User: The target is an alpha galactosidase A C-terminal beta-sandwich domain-containing protein from Pancrustacea.

Target sequence: MDNTCMYSSNLCLRLIIGNFGLSYEQCKTQMAIWAILAAPLLMSVDLRTIKPEYKAILQNRKIIAVDQDPLGIQGRRIYKHKGIEIWSRPITPLFQNYFSYAIAFVNRRTDGTPSDVAVTLKELGLTSPTGYRVEDLYEDVDYGVLSPQTKIKVKVNPSGVVILRADVQPDFPRRVPYYTTPKTVFNPLHQVFRIRNNNGFSTR

Starting nanobody, numbered sequentially: DVQLQASGGGSVQAGGSLRLSCVASQNIAGINEVGWYRQVPGSQRERVALIAGLIILYAGSVEGRFTISRDNAKNSIYLQMNNLKPEDSAVYYCRAKDDNDYWGQGTQVTVSS

In silico complex, binder last:
Amino acid sequence: MDNTCMYSSNLCLRLIIGNFGLSYEQCKTQMAIWAILAAPLLMSVDLRTIKPEYKAILQNRKIIAVDQDPLGIQGRRIYKHKGIEIWSRPITPLFQNYFSYAIAFVNRRTDGTPSDVAVTLKELGLTSPTGYRVEDLYEDVDYGVLSPQTKIKVKVNPSGVVILRADVQPDFPRRVPYYTTPKTVFNPLHQVFRIRNNNGFSTR
Amino acid sequence: DVQLQASGGGSVQAGGSLRLSCVASQNIAGINEVGWYRQVPGSQRERVALIAGLIILYAGSVEGRFTISRDNAKNSIYLQMNNLKPEDSAVYYCRAKDDNDYWGQGTQVTVSS
Repeated sequence: MDNTCMYSSNLCLRLIIGNFGLSYEQCKTQMAIWAILAAPLLMSVDLRTIKPEYKAILQNRKIIAVDQDPLGIQGRRIYKHKGIEIWSRPITPLFQNYFSYAIAFVNRRTDGTPSDVAVTLKELGLTSPTGYRVEDLYEDVDYGVLSPQTKIKVKVNPSGVVILRADVQPDFPRRVPYYTTPKTVFNPLHQVFRIRNNNGFSTR
Repeated sequence: DVQLQASGGGSVQAGGSLRLSCVASQNIAGINEVGWYRQVPGSQRERVALIAGLIILYAGSVEGRFTISRDNAKNSIYLQMNNLKPEDSAVYYCRAKDDNDYWGQGTQVTVSS
């Protein structure tokens, strides 16, 4: 708990879903950002009295899986401009030297119309030529396998968030050569840290 | 049951425009996933454009030229196709998906040089 606070001053914030006047969108955003930051999910709300829709945010297993990803690598904000933020966290699974990612699009404006954020997967740092299976973790939409060149237009409500999981894919399904034994001699921790340190992102 | 009727196809010269329409037999406002797909004989059907949840996406070959939209008041899904190329020639199908998967019957688009 306290070690997380030593690494980021914002990681000591508690989840306050359902009790303190946060809107539904603000609660979704808080949960998503804590998952990106690998922060402990500490509740300051009475689960017996919380509204079902807010309880569903706290119990979202897909977002909890991002928070508890076994790599333990903390995410970071990779873009901020005029109230729009993009956050990125390397997660499992890995393929060759490529991470999977959780990506959150955050709209910090509290009013107005939804903002459209247009970006390619490559601009987010998702560069594996085998592509990524992309899923919206709140809306439960599976977009299938997208290439790094794919441009997505993400609609983000005021005070709201869109959080995606982009799982790096192996090669497309095709015949595995008969009589070959896969040899997987990797040092994932060494490869993971080196890739993380070299991850560049062009501005949107 | 939702039935989809696709229309708006036809023949056009390269550089031209077409607007495809897909009218649903009942209210589709609650259907989270709508899209346009196309198929050339001898190939698999490919996704051209999708509105699903909070994301719109396009195939790379049509990005910047095609625009998907929906009008829930008219129970309709549209595909505006600009700057058409001969390789855009195909049968275009609309799709609406929730727990069930609904497809239109298709409309032919032919782009000549």

Reply: Each effect described here rests on a model's assessment of the interface, so structures and outcomes alike are computed, not measured.

User: The first mutant changes the binder's asparagine 32 to aspartate. This CDR1 residue only grazes target Val141. True or false: the mutant is predicted to bind less tightly than the starting design.

Reply: True, far less tightly, and the model cannot place it reliably. So faint a contact explains little, though nearby target Glu139 may repel the added negative charge.

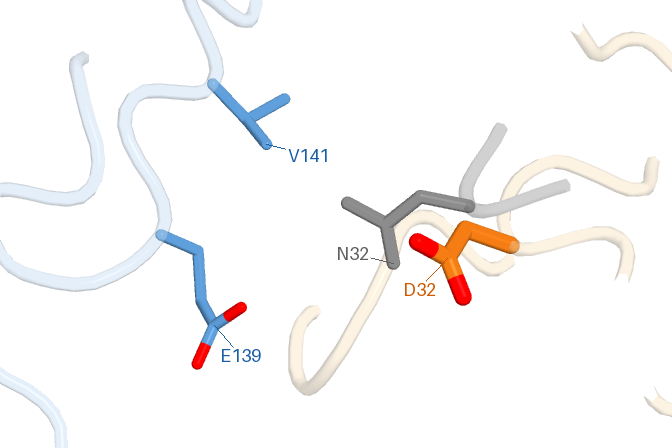
Asparagine 32 to aspartate near target Glu139 and Val141, with the old side chain gray, the new one orange and target residues blue. Throughout, dashed lines are the polar contacts of just the one model drawn; the text goes by what most predictions agree on, which may be fewer bonds.

User: In CDR2, Ala52 rests against target Tyr143 and hydrogen-bonds to it through its own backbone. Suppose we change alanine 52 to serine. Is this predicted to be a poorer binder?

Reply: Yes, a much poorer one, with no dependable docking. A hydroxyl beside the tyrosine ring may shed water without finding a partner.

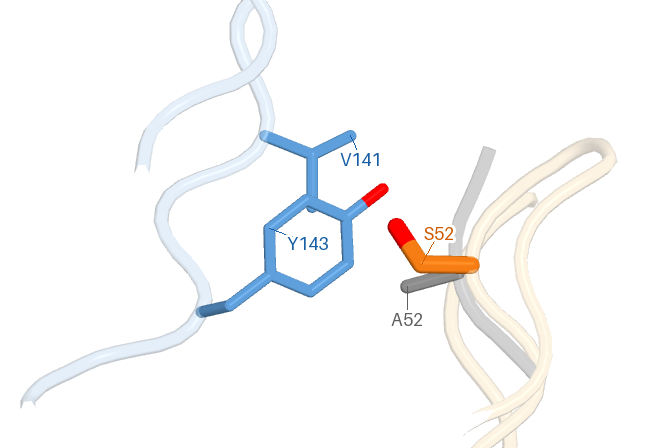
Alanine 52 to serine, overlaid on the earlier pose by target Val141 and Tyr143.

User: Leu54 in CDR2 touches target Glu139 and Val162 and makes a backbone-to-backbone hydrogen bond with Lys155. Would leucine 54 to glutamine be predicted to mature affinity?

Reply: Yes, predicted affinity rises, and this mutant becomes the incumbent. Gln54 loses the Glu139 contact, keeps the others and adds a hydrogen bond to the target's Lys155 backbone. An amide probably suits this partly polar spot better than a hydrocarbon.

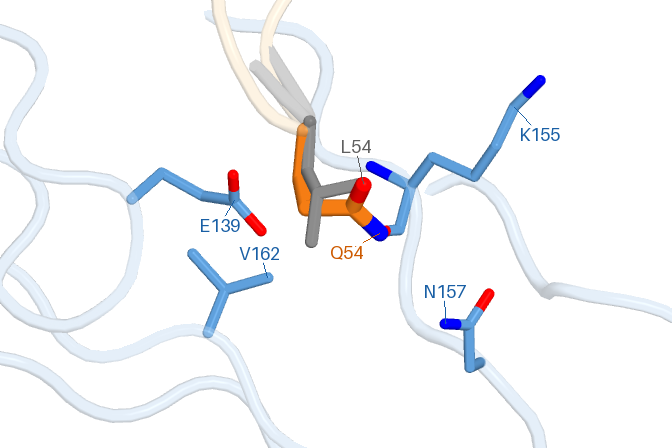
Leucine 54 to glutamine among target Glu139, Lys155, Asn157 and Val162.

User: Now take alanine 52 to lysine with isoleucine 55 to leucine. Ala52 meets target Tyr143, while Ile55, also in CDR2, nestles among target Tyr143, Ile152, Val154 and Leu164. True or false: predicted binding is weaker than the incumbent's.

Reply: False; it is tighter, and both changes carry forward. Leu55 touches the same hydrophobic cluster. Lys52 keeps the Tyr143 contacts, lies along target Val141 and hydrogen-bonds to the backbone of target Asp142.

The binder also repositions. Its Ile56 now leans on target Lys153, and its Tyr58 pairs backbones with target Lys151. Its Arg47 and Leu50 let go of Tyr143, and Gln54 loses its extra hydrogen bond. This mutant alone cannot divide the credit between the changes.

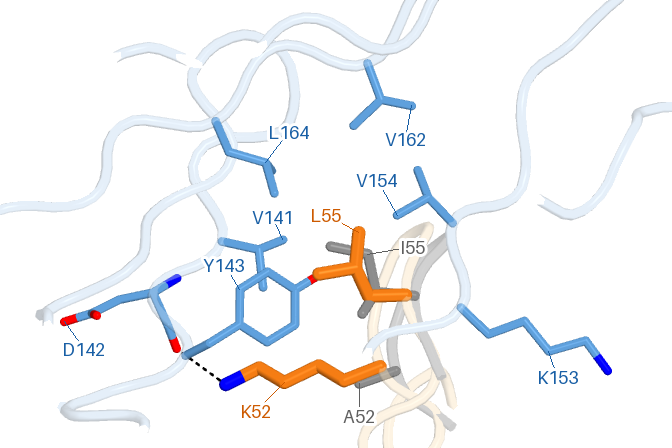
Alanine 52 to lysine and isoleucine 55 to leucine, with the old binder overlaid on the new pose, near target Val141, Asp142, Tyr143, Val154 and Leu164.

User: Gln54 still contacts target Val162 and the Lys155 backbone. Suppose we change glutamine 54 to glycine. Does the model expect a poorer binder?

Reply: Yes, a poorer one. The pose moves, and Gly54 trades both contacts for a backbone hydrogen bond to target Tyr143. A side chain here probably helps hold the loop against Val162.

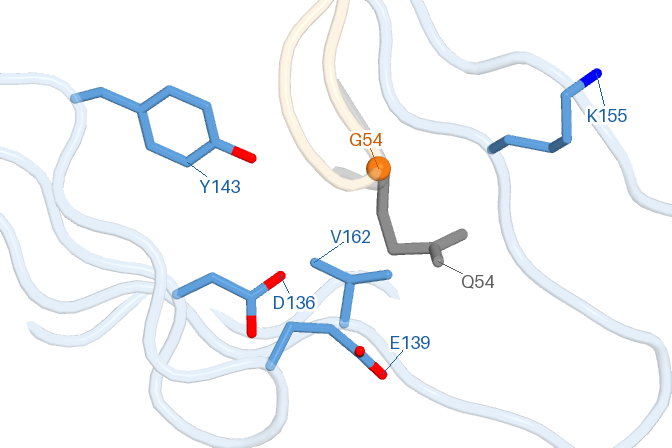
Glutamine 54 to glycine near target Tyr143, Lys155 and Val162.

User: Tyr58 in CDR2 pairs its backbone with that of target Lys151. Would tyrosine 58 to histidine count as affinity-maturing in the predictions?

Reply: No, it sharply erodes predicted affinity. The binder settles differently, but the backbone bond survives, so the contacts do not explain the drop.

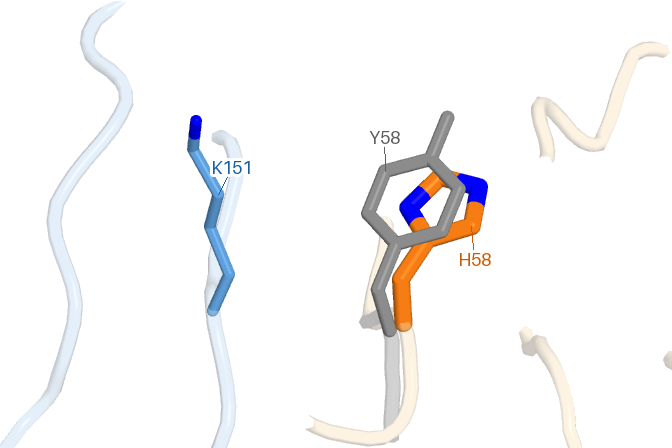
Tyrosine 58 to histidine beside target Lys151.

User: Ile56 in CDR2 leans on target Lys153, and their backbones hydrogen-bond. True or false: isoleucine 56 to glutamine is predicted to loosen binding.

Reply: False; predicted binding tightens, making this the incumbent. The pose adjusts, and Gln56 keeps the same contacts, so the cause is uncertain. A polar side chain may be more comfortable beside a charged lysine.

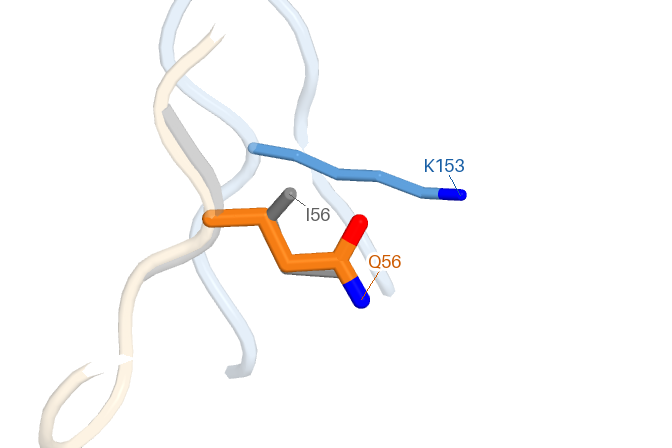
Isoleucine 56 to glutamine beside target Lys153.

User: Leu55 sits among target Tyr143, Ile152, Val154 and Leu164. Suppose we revert leucine 55 to isoleucine. Is the binder predicted to be poorer?

Reply: Yes, poorer, although Ile55 touches the same residues. Leucine branches farther from the backbone and probably fits the cluster better. This suggests it contributes to the earlier double mutant's gain.

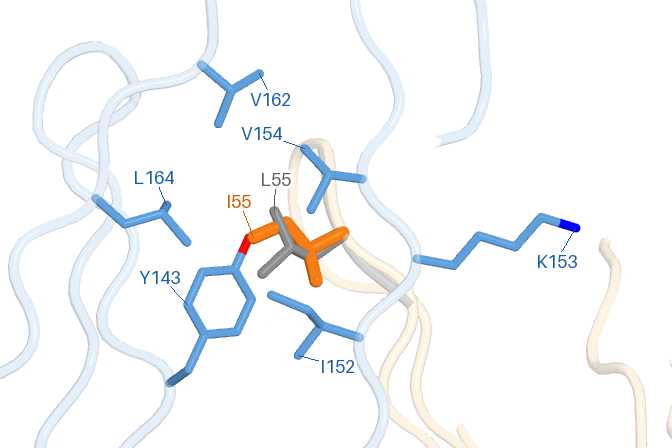
Leucine 55 to isoleucine among target Tyr143, Ile152, Val154 and Leu164.

User: Lys52 lies against target Val141 and Tyr143, hydrogen-bonding to Tyr143 and the Asp142 backbone. Would lysine 52 to histidine be expected to mature affinity?

Reply: No, predicted affinity falls. His52 keeps the Val141 and Tyr143 contacts but misses Asp142, while the binder's framework Arg47 regains its bond to the Tyr143 backbone. Histidine may lack the necessary reach, and it is mostly uncharged beside this acidic stretch.

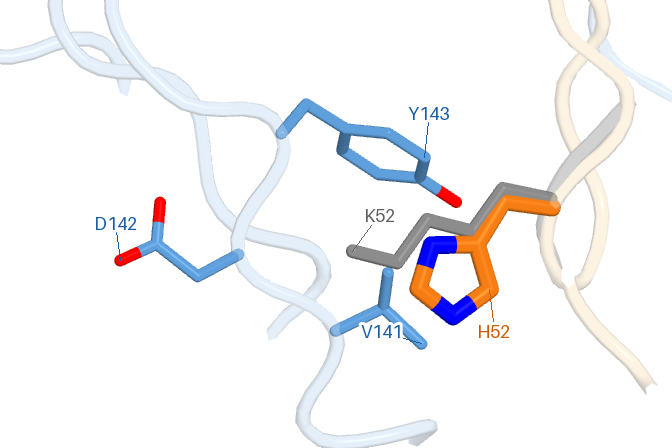
Lysine 52 to histidine by target Val141, Asp142 and Tyr143.

User: Consider leucine 55 to threonine with tyrosine 58 to arginine. Leu55 occupies the target's hydrophobic cluster, and Tyr58 pairs with target Lys151. True or false: predicted binding is weaker than the incumbent's.

Reply: True, far weaker, and no convincing complex emerges. Threonine may be too small and polar for the cluster, and arginine may be repelled by Lys151, but neither change is tested alone.

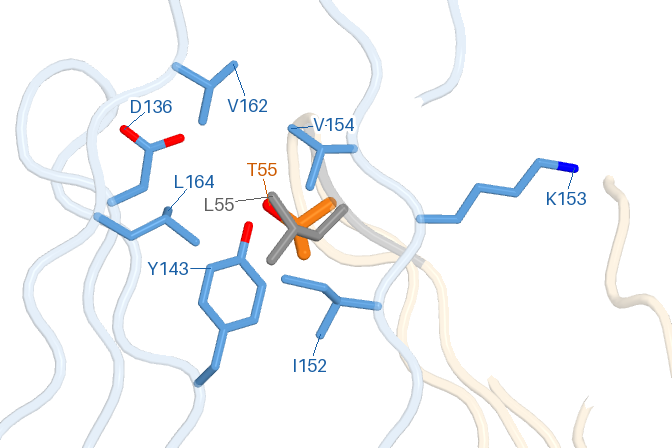
Leucine 55 to threonine, overlaid on the earlier pose among target Tyr143, Ile152, Val154 and Leu164.

User: Leu57 in CDR2 covers target Tyr143, Leu146 and Ile152. Suppose we change leucine 57 to glutamate. Is a poorer binder predicted?

Reply: Yes, far poorer, and its placement becomes unreliable. Burying a carboxylate against these largely nonpolar side chains is probably costly.

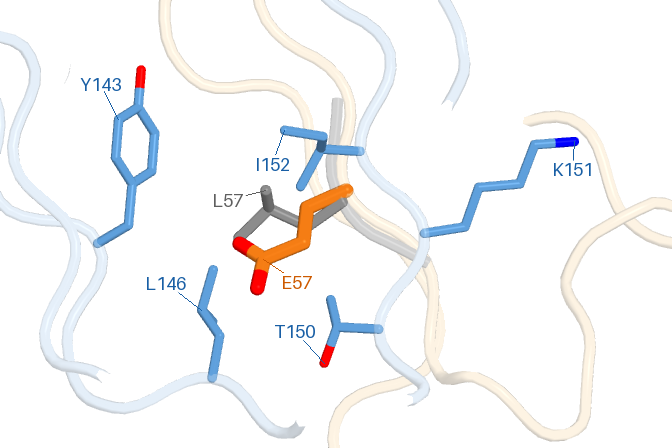
Leucine 57 to glutamate, overlaid on the earlier pose near target Tyr143, Leu146 and Ile152.

User: Back at Leu55, amid target Tyr143, Ile152, Val154 and Leu164, would leucine 55 to valine be predicted to mature affinity?

Reply: No, it erodes predicted affinity. Val55 no longer reaches Leu164, so the shorter side chain probably leaves the cluster underfilled.

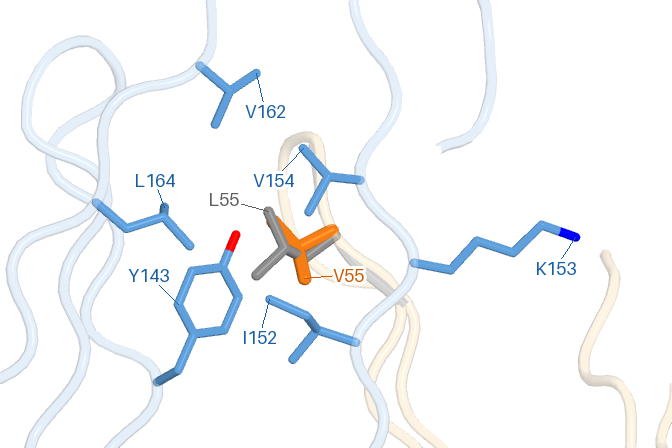
Leucine 55 to valine among target Tyr143, Ile152, Val154 and Leu164.

User: Lys52 runs along target Val141, Asp142 and Tyr143. True or false: lysine 52 to tyrosine is predicted to bind less tightly than the incumbent.

Reply: True, by a wide margin, and the model finds no trustworthy arrangement. A rigid, uncharged ring probably cannot follow lysine's path to the Asp142 backbone.

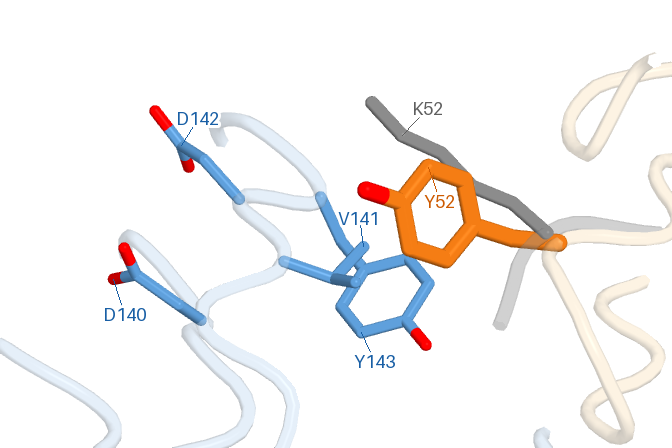
Lysine 52 to tyrosine, overlaid on the earlier pose by target Val141, Asp142 and Tyr143.

User: Suppose we combine leucine 55 to valine with tyrosine 58 to histidine, altering the residues that meet the target's hydrophobic cluster and Lys151. Is this predicted to be a poorer binder?

Reply: Yes, much poorer. Val55 touches only target Tyr143 and Ile152. His58 keeps its backbone bond, and the binder's framework Glu63 forms a salt bridge with Lys151. Each change also lowers predicted affinity separately, and the salt bridge evidently cannot compensate.

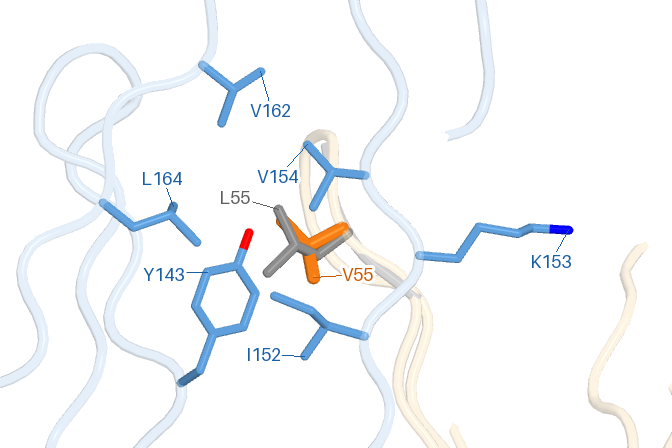
Leucine 55 to valine in the double mutant, near target Tyr143, Ile152, Val154 and Leu164.

User: Would lysine 52 to leucine, replacing the side chain along target Val141, Asp142 and Tyr143, be expected to mature affinity?

Reply: No, predicted affinity drops steeply, and the docking is uncertain. Leucine offers hydrocarbon but no charged, hydrogen-bonding tip, which suggests that greasy contact is not enough here.

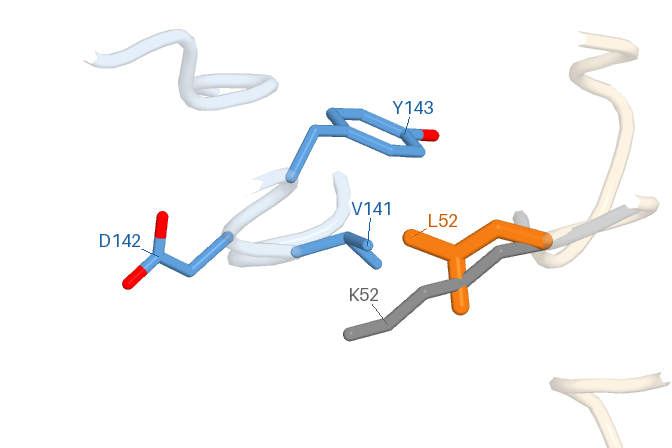
Lysine 52 to leucine, overlaid on the earlier pose by target Val141, Asp142 and Tyr143.

User: Tyr58 holds target Lys151 through its backbone. True or false: tyrosine 58 to serine is predicted to weaken binding.

Reply: False; predicted binding is roughly equal, and the incumbent stays. Ser58 keeps the backbone bond. The binder's Arg47 and Leu50 return to target Tyr143, while Lys52 loses its bond to target Asp142. The ring at 58 thus seems dispensable, leaving histidine's poor result unexplained.

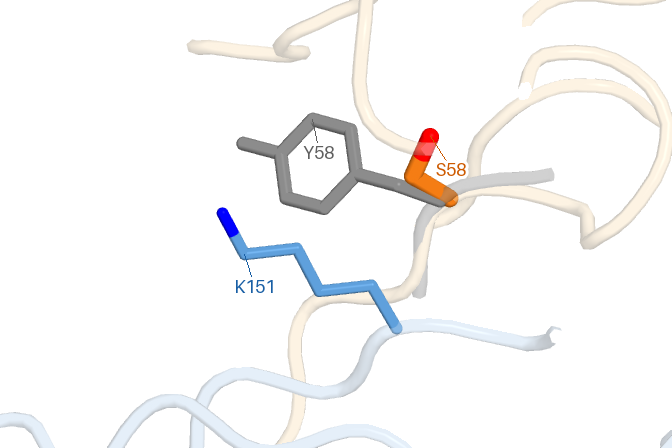
Tyrosine 58 to serine beside target Lys151.

User: Suppose we change lysine 52 to tryptophan, at the same contact with target Val141, Asp142 and Tyr143. Does the model expect a poorer binder?

Reply: Yes, a far poorer one that it cannot dock with confidence. The broad indole may crowd a site that accepts slender lysine.

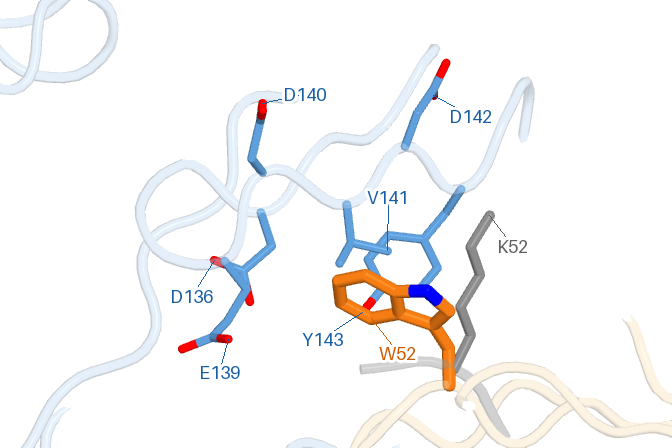
Lysine 52 to tryptophan, overlaid on the earlier pose by target Val141, Asp142 and Tyr143.

User: Take lysine 52 to tryptophan with glycine 53 to lysine. Lys52 contacts target Val141 through Tyr143, and its CDR2 neighbor Gly53 just brushes Val141 and Tyr143. Is the pair predicted to mature affinity?

Reply: No, predicted affinity falls far, again without a credible complex. Trp52 does that by itself, so we learn only that a neighboring lysine does not rescue it.

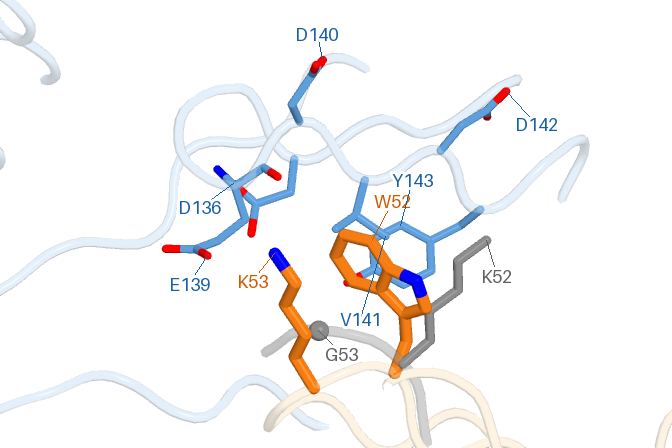
Lysine 52 to tryptophan and glycine 53 to lysine, overlaid on the earlier pose near target Glu139, Val141, Asp142 and Tyr143.

User: Which design is best overall, and what does this target want?

Reply: The best carries alanine 52 to lysine, leucine 54 to glutamine, isoleucine 55 to leucine and isoleucine 56 to glutamine. It is predicted to bind far better than the start, with a confidently modelled interface.

Final sequence: DVQLQASGGGSVQAGGSLRLSCVASQNIAGINEVGWYRQVPGSQRERVALIKGQLQLYAGSVEGRFTISRDNAKNSIYLQMNNLKPEDSAVYYCRAKDDNDYWGQGTQVTVSS

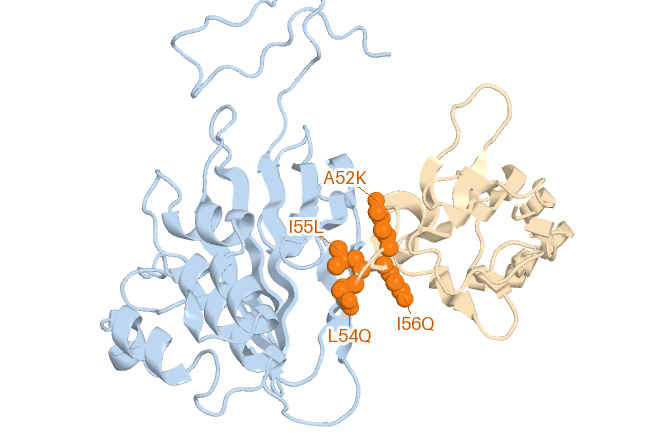
The whole final complex, with the target pale blue, the binder pale orange and side chains that differ from the start as orange spheres.

The predictions favor a CDR2 that runs alongside a target strand, with the backbones of binder residues 54, 56 and 58 bonding to target Lys155, Lys153 and Lys151. Between them, Leu55 and Leu57 cover the hydrophobic patch around target Tyr143 and Ile152. Glutamine is preferred at 54 and 56, while 58 accepts tyrosine or serine. At 52, the favored side chain is lysine, long and flexible enough to lie along target Val141 and reach the Asp142 backbone.

The predictions disfavor serine, leucine or rings at 52, glycine at 54, beta-branched residues at 55, histidine at 58, and a negative charge at 32 or 57.